Reading the interface of a minibinder and a UspA domain

Our starting design is a 79-residue minibinder that lays its strands against a bacterial UspA domain protein.

Target: MKILVGYERSKEGKHVMDIAIKHAKAWDGKIFLATSLFGGVEMEKDELEKAEKILKEAKETLDAEGIECETHVLVRGLEPGEDLVSFAKEKEVDEIIIGVKSKSKVGKLLFGSNAQFVILNAPCPVMTVKKQ

Starting design: MIEIQLIKLDKPYKSKEEAAKDPEVKKVVKEALEEFSKHPDIIPVPFLGKDGILRLGIANKNVKIPDAEEFIKKVLESE

In silico complex, binder last:
């Protein structure tokens, strides 16, 4: 089973990673950790280096858990949702995990434009994880 | 912007058959189907992991989910 995790650097990314670990162990899954950078002519070099470092650190966590993992910084001139969907098709992933925000006490989730795009266009099921 | 209520079920099951017989699973699945009916382009996808935990994913209507559809059918047909 191949699992794509749309990873963002943040305190909330830790919660997404914890759920991804549990899911990968439950399904004997391989994880693709991906971060989408729009890029373009004026993308700063330190943005790429930061993303690579963040993914390397996250990969080290997965390696310690015994989970097979690849890291990918996607710099393809696409919005993050488009990038994740394109990558999911490319790697033929079985599932996408993304973080989403909650806005209500009743546990409702609101999907921003990138999350909505992923849900509506993914070639596979999407697991949403609540960000704090 | 899509707004969906997530419903959590926190107990493990030994199999899809055991899960399908639990009235709480039927309740959760029915609530998910009702909530998703407000968003015609998406459907709920129940997963039962090897850890026995039932999880609820989301798919668009172009995604084939035969195992999830079969599980939903079994849950709804159980009396």
């Amino acid at each position: 089973m191949k699992i794509l995790v749309g990873y963002e650097r943040s305190k909330e990314g830790k919660h997404v990673m914890d759920i991804a670990i549990k899911h990968a162990k439950a399904w004997d899954g391989k994880i693709f950790l991906a971060t989408s950078l729009f890029g373009g002519v004026e993308m700063e070099k330190d943005e790429l280096e930061k993303a690579e470092k963040i993914l390397k650190e996250a990969k080290e966590t997965l390696d310690a858990e015994g989970i097979e993992c690849e890291t990918h910084v996607l710099v393809r001139g696409l919005e993050p949702g488009e990038d994740l969907v394109s990558f999911a098709k490319e790697k033929e992933v079985d599932e996408i995990i993304i973080g989403v925000k909650s806005k209500s006490k009743v546990g409702k989730l609101l999907f921003g434009s990138n999350a909505q795009f992923v849900i509506l266009n993914a070639p596979c099921p999407v697991m949403t994880v609540k960000k704090q | 912007m899509i707004e969906i209520q997530l419903i959590k079920l926190d107990k493990p099951y030994k199999s899809k058959e055991e899960a399908a017989k639990d009235p709480e699973v039927k309740k959760v699945v029915k609530e998910a189907l009702e909530e998703f009916s407000k968003h015609p382009d998406i459907i709920p996808v129940p997963f039962l992991g090897k850890d026995g935990i039932l999880r609820l994913g989301i798919a668009n209507k172009n995604v084939k989910i035969p195992d999830a559809e079969e599980f939903i059918k079994k849950v709804l047909e159980s009396e």

In the binder's first strand, Ile2 and Ile4 make backbone hydrogen bonds with target Phe111 and Leu109. In its third, Ile58 pairs with target Val126. The second strand sets Val45 and Phe47 against target Pro125, Trp27 and Met127, while the binder's loop residue Asn60 hydrogen-bonds to the backbone around target Leu120.

Every structure and binding verdict here comes from computation, with nothing measured. Mutations are always in the binder, and the partners a binder residue touches always belong to the target. Each candidate is built on the best design so far, the baseline, and compared with it.

Q: Val63 rests on target Pro123 and Cys124. Is V63G something we'd regret ordering?

A: Probably; predicted binding gets far worse. No reliable pose emerges. Glycine likely gives up a nonpolar contact and loosens the loop.

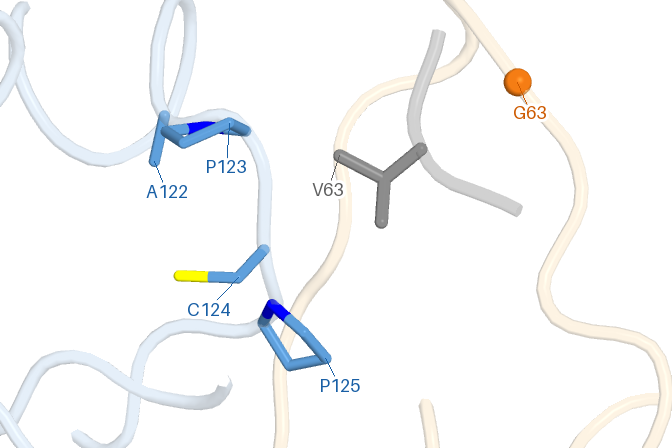
V63G beside target Pro123, Cys124 and Pro125, with the old side chain gray, the new residue orange and target residues blue. Each close-up shows one of several predicted models, with close polar atoms joined by dashes; a bond that most other predictions lack is treated as absent in the text.

Q: Ile2 lies against target Phe111 and Gln116, while loop residue Gly49 grazes Ala26 and Trp27. Do I2A and G49F affect binding?

A: They seem to: predicted binding weakens. Phe49 gains contact with target His23, Ala26 and Trp27, but Ala2 lets go and binder Glu3 loses its salt bridge to Lys108. The first strand's losses may outweigh the loop's gain.

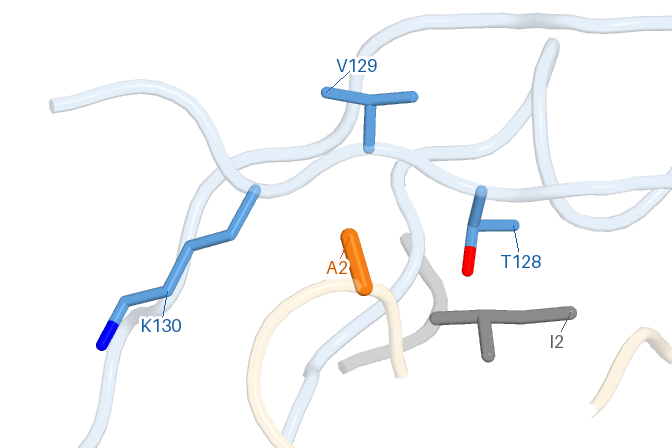
I2A, with the old binder overlaid on the new pose, near target Thr128, Val129 and Lys130.

Q: Leu56, in the third strand, only brushes target Met127. Is L56I harmful or helpful?

A: Helpful, by prediction, and it joins the baseline. Ile56 makes the same faint contact, and Met1 and Glu3 actually shed contacts. Isoleucine's preference for strands may matter, but the interface doesn't explain the gain.

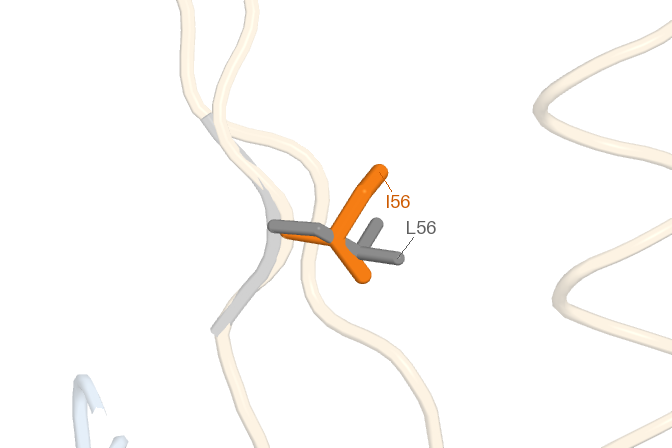
L56I, with no target residue near enough to draw.

Q: Val45 sits on target Pro125. Is V45Y predicted to make the better binder?

A: No, a far worse one. Tyr45 still meets Pro125, while binder Glu3 comes off Leu110. Perhaps the large ring disturbs how the binder seats.

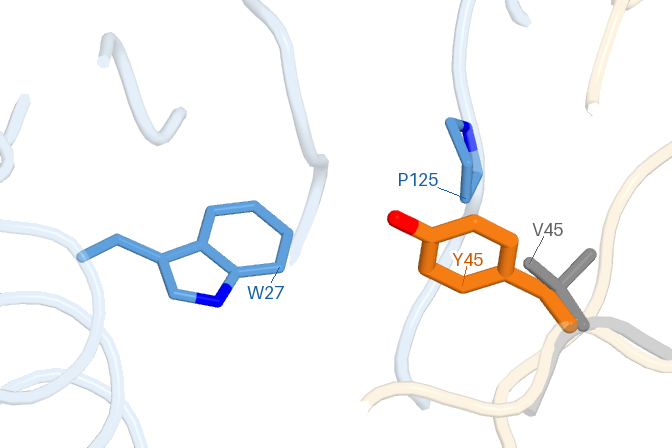
V45Y beside target Trp27 and Pro125.

Q: Glu3 now forms a salt bridge with target Lys103 and leans on Leu110; third-strand Gly57 skims Val126 and Met127. Would E3L with G57I bind less well than the baseline?

A: Yes, far less well in the model, which cannot place the binder reliably. Losing the charge pair or crowding the strand could each be responsible.

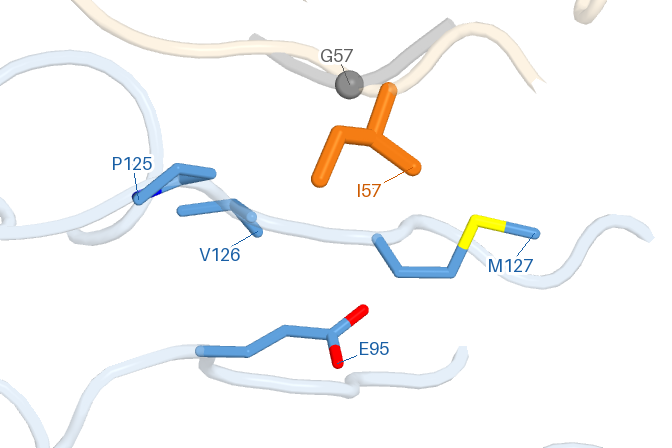
G57I among target Glu95, Pro125, Val126 and Met127.

Q: Take Glu3 again, along with Gln5, lightly touching the target's Val106 to Lys108 loop, and Arg55, hydrogen-bonded to His23 and lying on Met127. Would we regret ordering E3S, Q5I and R55A?

A: Probably; computed binding falls sharply and the pose is uncertain. Shortening Glu3 and Arg55 plausibly removes useful polar contacts, though we cannot apportion the blame.

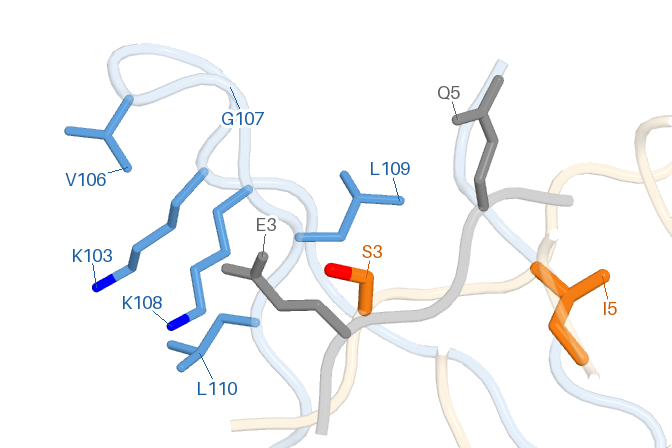
E3S and Q5I beside target Lys103 and Val106 through Leu110.

Q: In the binder's loops, His39 has no lasting target contact and Leu48 just reaches Trp27. Do H39Y and L48I change binding?

A: They seem to: predicted binding improves, and both are kept. Neither position gains a contact, but binder Ile2 adds a backbone hydrogen bond to Gln116 and Lys50 settles against Asp28. The effect may be indirect, and could come from either mutation.

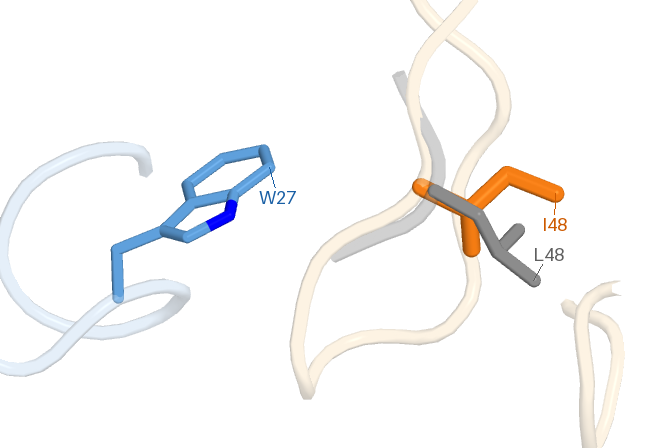
L48I beside target Trp27.

Q: Ile2 holds target Phe111 and Gln116, Leu6 grazes Val106 and Leu109, and Arg55 engages His23 and Met127. Are I2V, L6A and R55E harmful or helpful?

A: Very harmful, as modelled, leaving no dependable pose. Trimming nonpolar side chains and reversing a charge are both plausible causes.

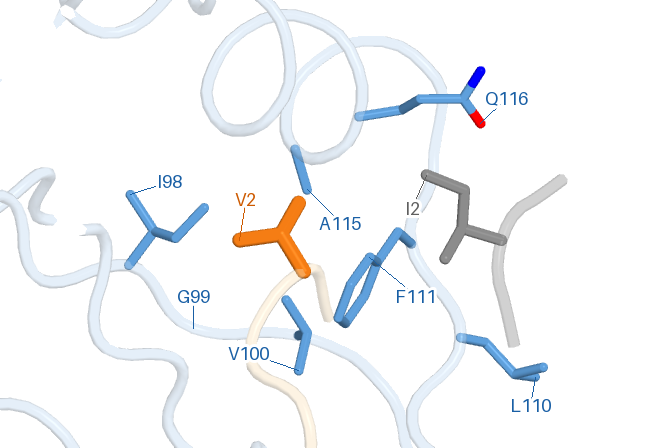
I2V, overlaid on the earlier pose, near target Leu110, Phe111 and Gln116.

Q: Met1 brushes target Leu110, Phe111 and Gln116, Ile2 grips the latter two, and Val63 covers Pro123 through Pro125. Are M1L, I2Y and V63Y predicted to give a better binder?

A: No, a much worse one, with no trustworthy placement. The tyrosines may be too large for sites that suit compact, branched side chains.

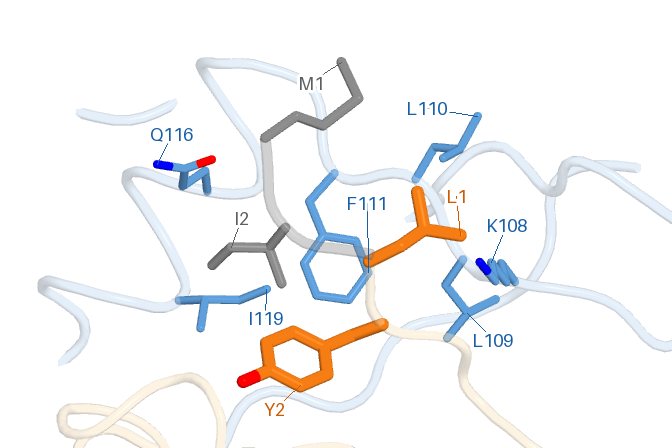
I2Y and M1L, overlaid on the earlier pose, near target Leu110, Phe111, Gln116 and Ile119.

Q: Ile42, in the second strand, has only glancing contact with target Ile119 and Leu120. Would I42Y bind less well?

A: Yes, it is expected to bind far less well, and its pose is unresolved. Light contact need not mean spare room: tyrosine may crowd the target helix or the binder's own fold.

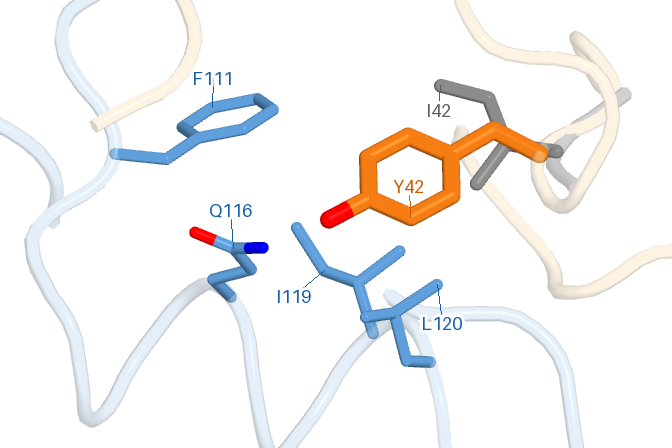
I42Y near target Phe111, Gln116, Ile119 and Leu120.

Q: Loop residue Gln5 now rests on target Lys108, while binder Lys8 has no regular partner. Would we regret Q5D with K8I?

A: Probably; predicted binding gets worse. Asp5 only skims Val106 and Lys108 and forms no salt bridge, although binder Glu3 regains contact with Lys108. Aspartate may be too short, or K8I may carry the cost.

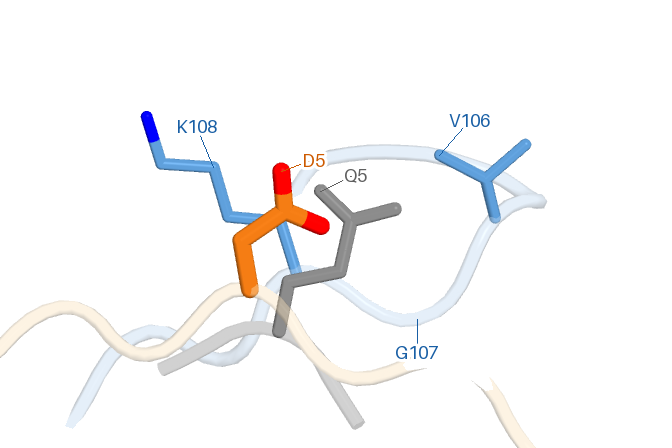
Q5D beside target Val106, Gly107 and Lys108.

Q: Ile2 and Ile58 both press on target Phe111, with Ile58 also on Ile119. Lys50 bonds to the backbone of target Ala26 and pairs its charge with Asp28. Do I2T, K50R and I58A affect binding?

A: Apparently so: modelled binding weakens greatly, with no convincing pose. Arginine keeps the charge, so lost nonpolar cover on Phe111 is the likelier cause, though it is not isolated.

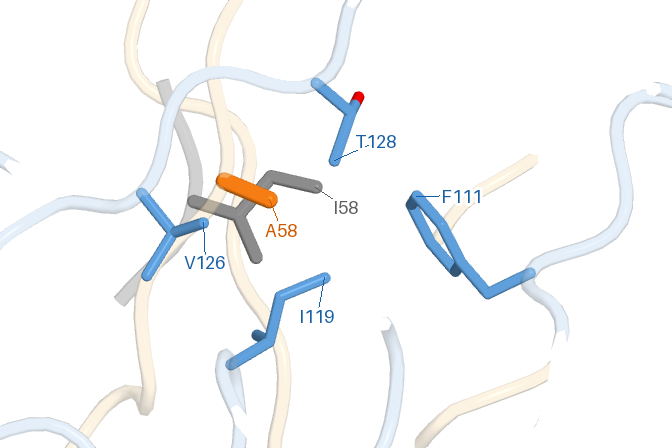
I58A among target Phe111, Ile119, Val126 and Thr128.

Q: Lys50 holds target Ala26 and Asp28, and Arg55 holds His23 and Met127. Is K50F with R55Y harmful or helpful?

A: Predicted to be very harmful, and the binder's position is in doubt. Phenylalanine cannot form the salt bridge, and tyrosine probably lacks arginine's flexible reach.

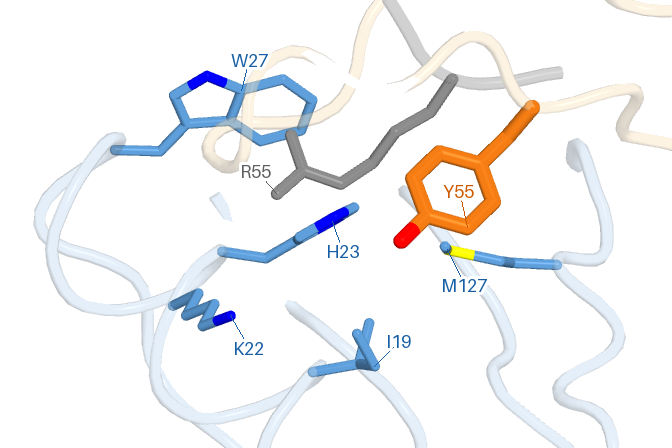
R55Y near target Lys22, His23, Trp27 and Met127.

Q: Phe47 lies on target Trp27 and Met127, while Ile48 grazes Trp27 and Asp51 grazes Ala26. Is the candidate with F47I, I48F and D51V predicted to be better?

A: No, far worse. Ile47 keeps only Trp27, Phe48 makes a backbone hydrogen bond to it, and Val51 has no stable partner. Binder Leu6 gains contacts, but Glu3 and Lys50 lose packing, and Arg55 nears target Lys22. That meeting of positive charges may contribute.

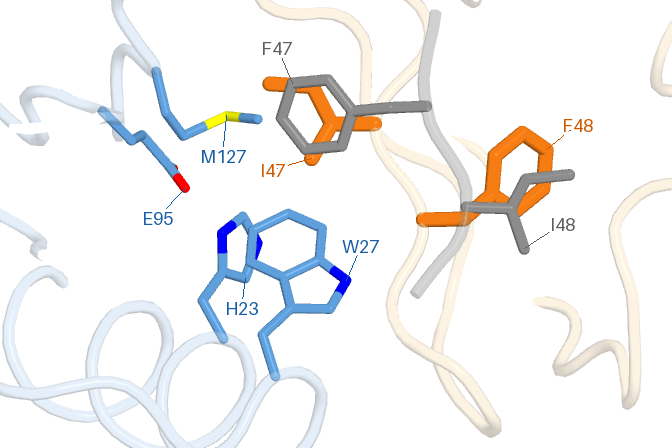
F47I and I48F near target His23, Trp27, Glu95 and Met127.

Q: Loop residue Ile7 and helix residues Glu34 and Asp67 make no consistent target contact. Would I7P, E34K and D67E together bind less well?

A: No, they are predicted to bind better, and all enter the baseline. None engages the target itself. However, binder Gln5 bonds to the backbone of Lys108, Leu6 meets Leu109 and Ile65 meets Pro125, while Asn60 loses a hydrogen bond to Ile119. Proline might steady the loop, but its share is untested.

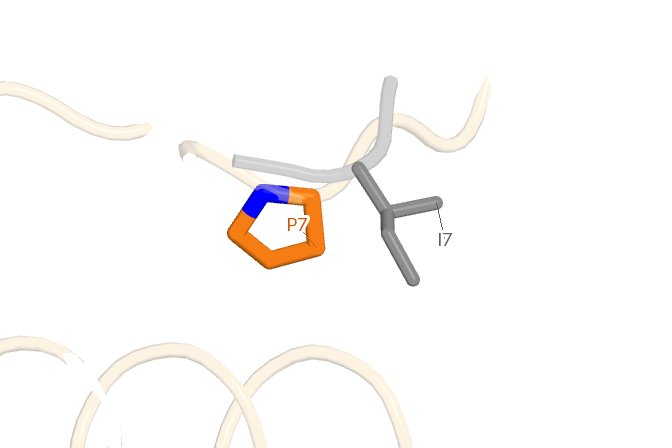
I7P, with no target residue within drawing range.

Q: Leu6 now leans on target Leu109, and third-strand Ala59 brushes Ile119 and Pro125. Would we regret ordering L6N with A59T?

A: Probably; computed binding is far worse. Asn6 disengages, Thr59 only grazes Ile119, and the binder shifts. New contacts form elsewhere, but Ile2 loses Phe111, suggesting that the first strand's hold is hard to replace.

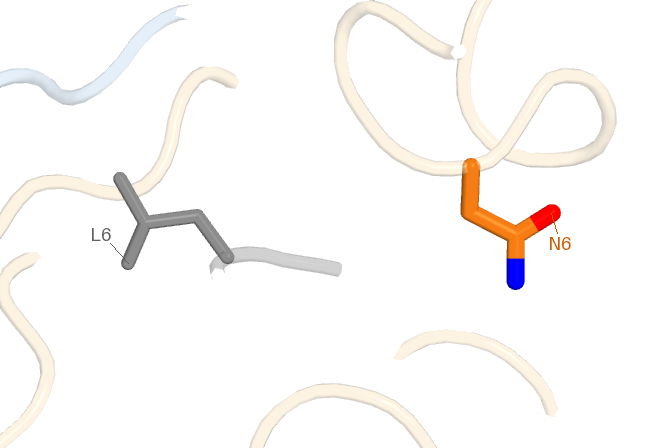
L6N, with the old binder overlaid on the new pose and no target residue close enough to show.

Q: Glu3 still meets target Lys103 and Leu110, and Ala59 still skims Ile119 and Pro125. Do E3L and A59L affect binding?

A: They seem to: predicted binding drops steeply, and no clear pose remains. Every candidate so far that replaces Glu3 fares badly, but never as a lone mutation, so bulk at position 59 could also be the cause.

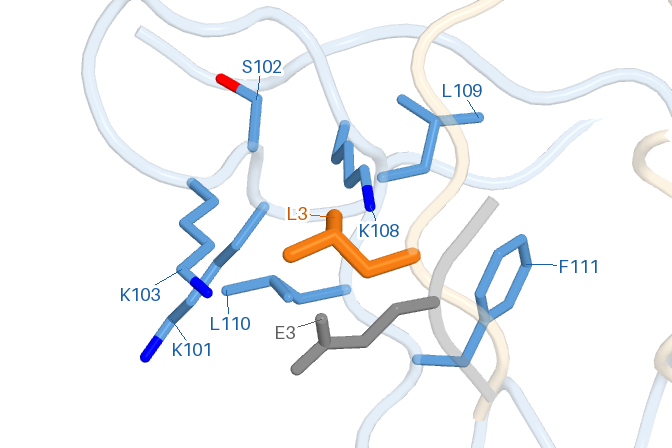
E3L, overlaid on the earlier pose, near target Lys103, Lys108 and Leu110.

Q: Phe47 spans target Trp27, Pro125 and Met127, while helix residue Glu35 has no persistent partner. Is E35N with F47I harmful or helpful?

A: Helpful, the prediction says, and this becomes the baseline. Ile47 retains only Trp27 and Asn35 stays unengaged, so the contacts don't account for it. The result does suggest that F47I's earlier poor showing depends on its companions or background.

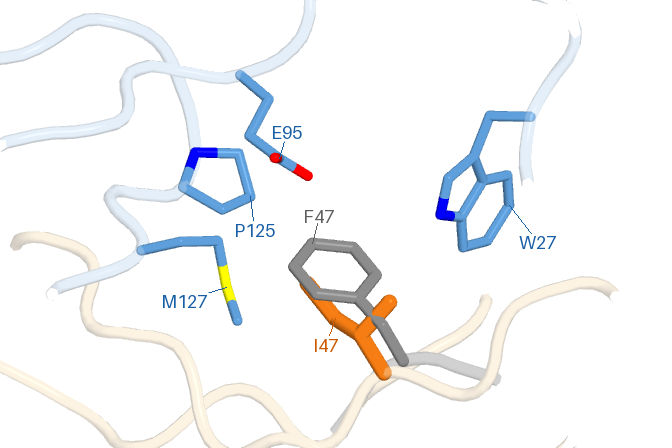
F47I near target Trp27, Glu95, Pro125 and Met127.

Q: Gln5 hydrogen-bonds to the backbone of target Val106 and Lys108; second-strand Ile43 and terminal Glu79 lack firm target contacts. Are Q5D, I43K and E79Q predicted to make a better binder?

A: No, a comparable one, and the baseline stands. Asp5 merely brushes Lys108, while binder Ile4 gains contact with Phe111, perhaps offsetting the lost hydrogen bonds.

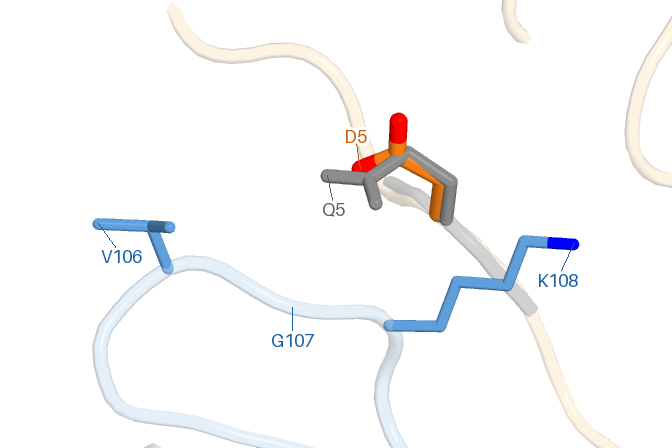
Q5D alongside target Val106, Gly107 and Lys108.

The best design overall carries I7P, E34K, E35N, H39Y, F47I, L48I, L56I and D67E. It is predicted to bind far better than the start, with a confidently modelled interface.

Final design: MIEIQLPKLDKPYKSKEEAAKDPEVKKVVKEALKNFSKYPDIIPVPIIGKDGILRIGIANKNVKIPEAEEFIKKVLESE

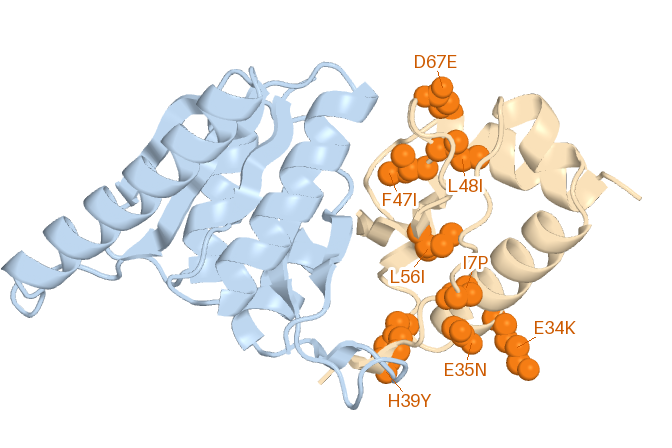
The final complex, with the target pale blue, the binder pale orange and side chains that differ from the start as orange spheres.

So what does this target want? The predictions favor backbone pairing from binder Ile2 and Ile4 to target Phe111 and Leu109, and from binder Ile58 to target Val126. Around that pairing they favor medium-sized nonpolar side chains: Ile2 and Ile58 on target Phe111, Leu6 on Leu109, Ile42 on Ile119, Val45 on Pro125, Val63 on Pro123 and Cys124, and Ile47 on Trp27.

The favored designs also keep binder Glu3 opposite target Lys103, Lys50 opposite Asp28, and Arg55 along His23 and Met127, although these are changed only in combination. Binder Asn60 supplies hydrogen bonds near target Leu120 and is never varied.

The predictions most clearly disfavor tyrosine at binder positions 42 and 45 and glycine at 63. With less certainty, they argue against shrinking Ile2, Leu6 or Ile58, or enlarging Gly57 or Ala59. The predicted gains come mostly with mutations at the rim of the interface or away from it, which leave its central residues in place.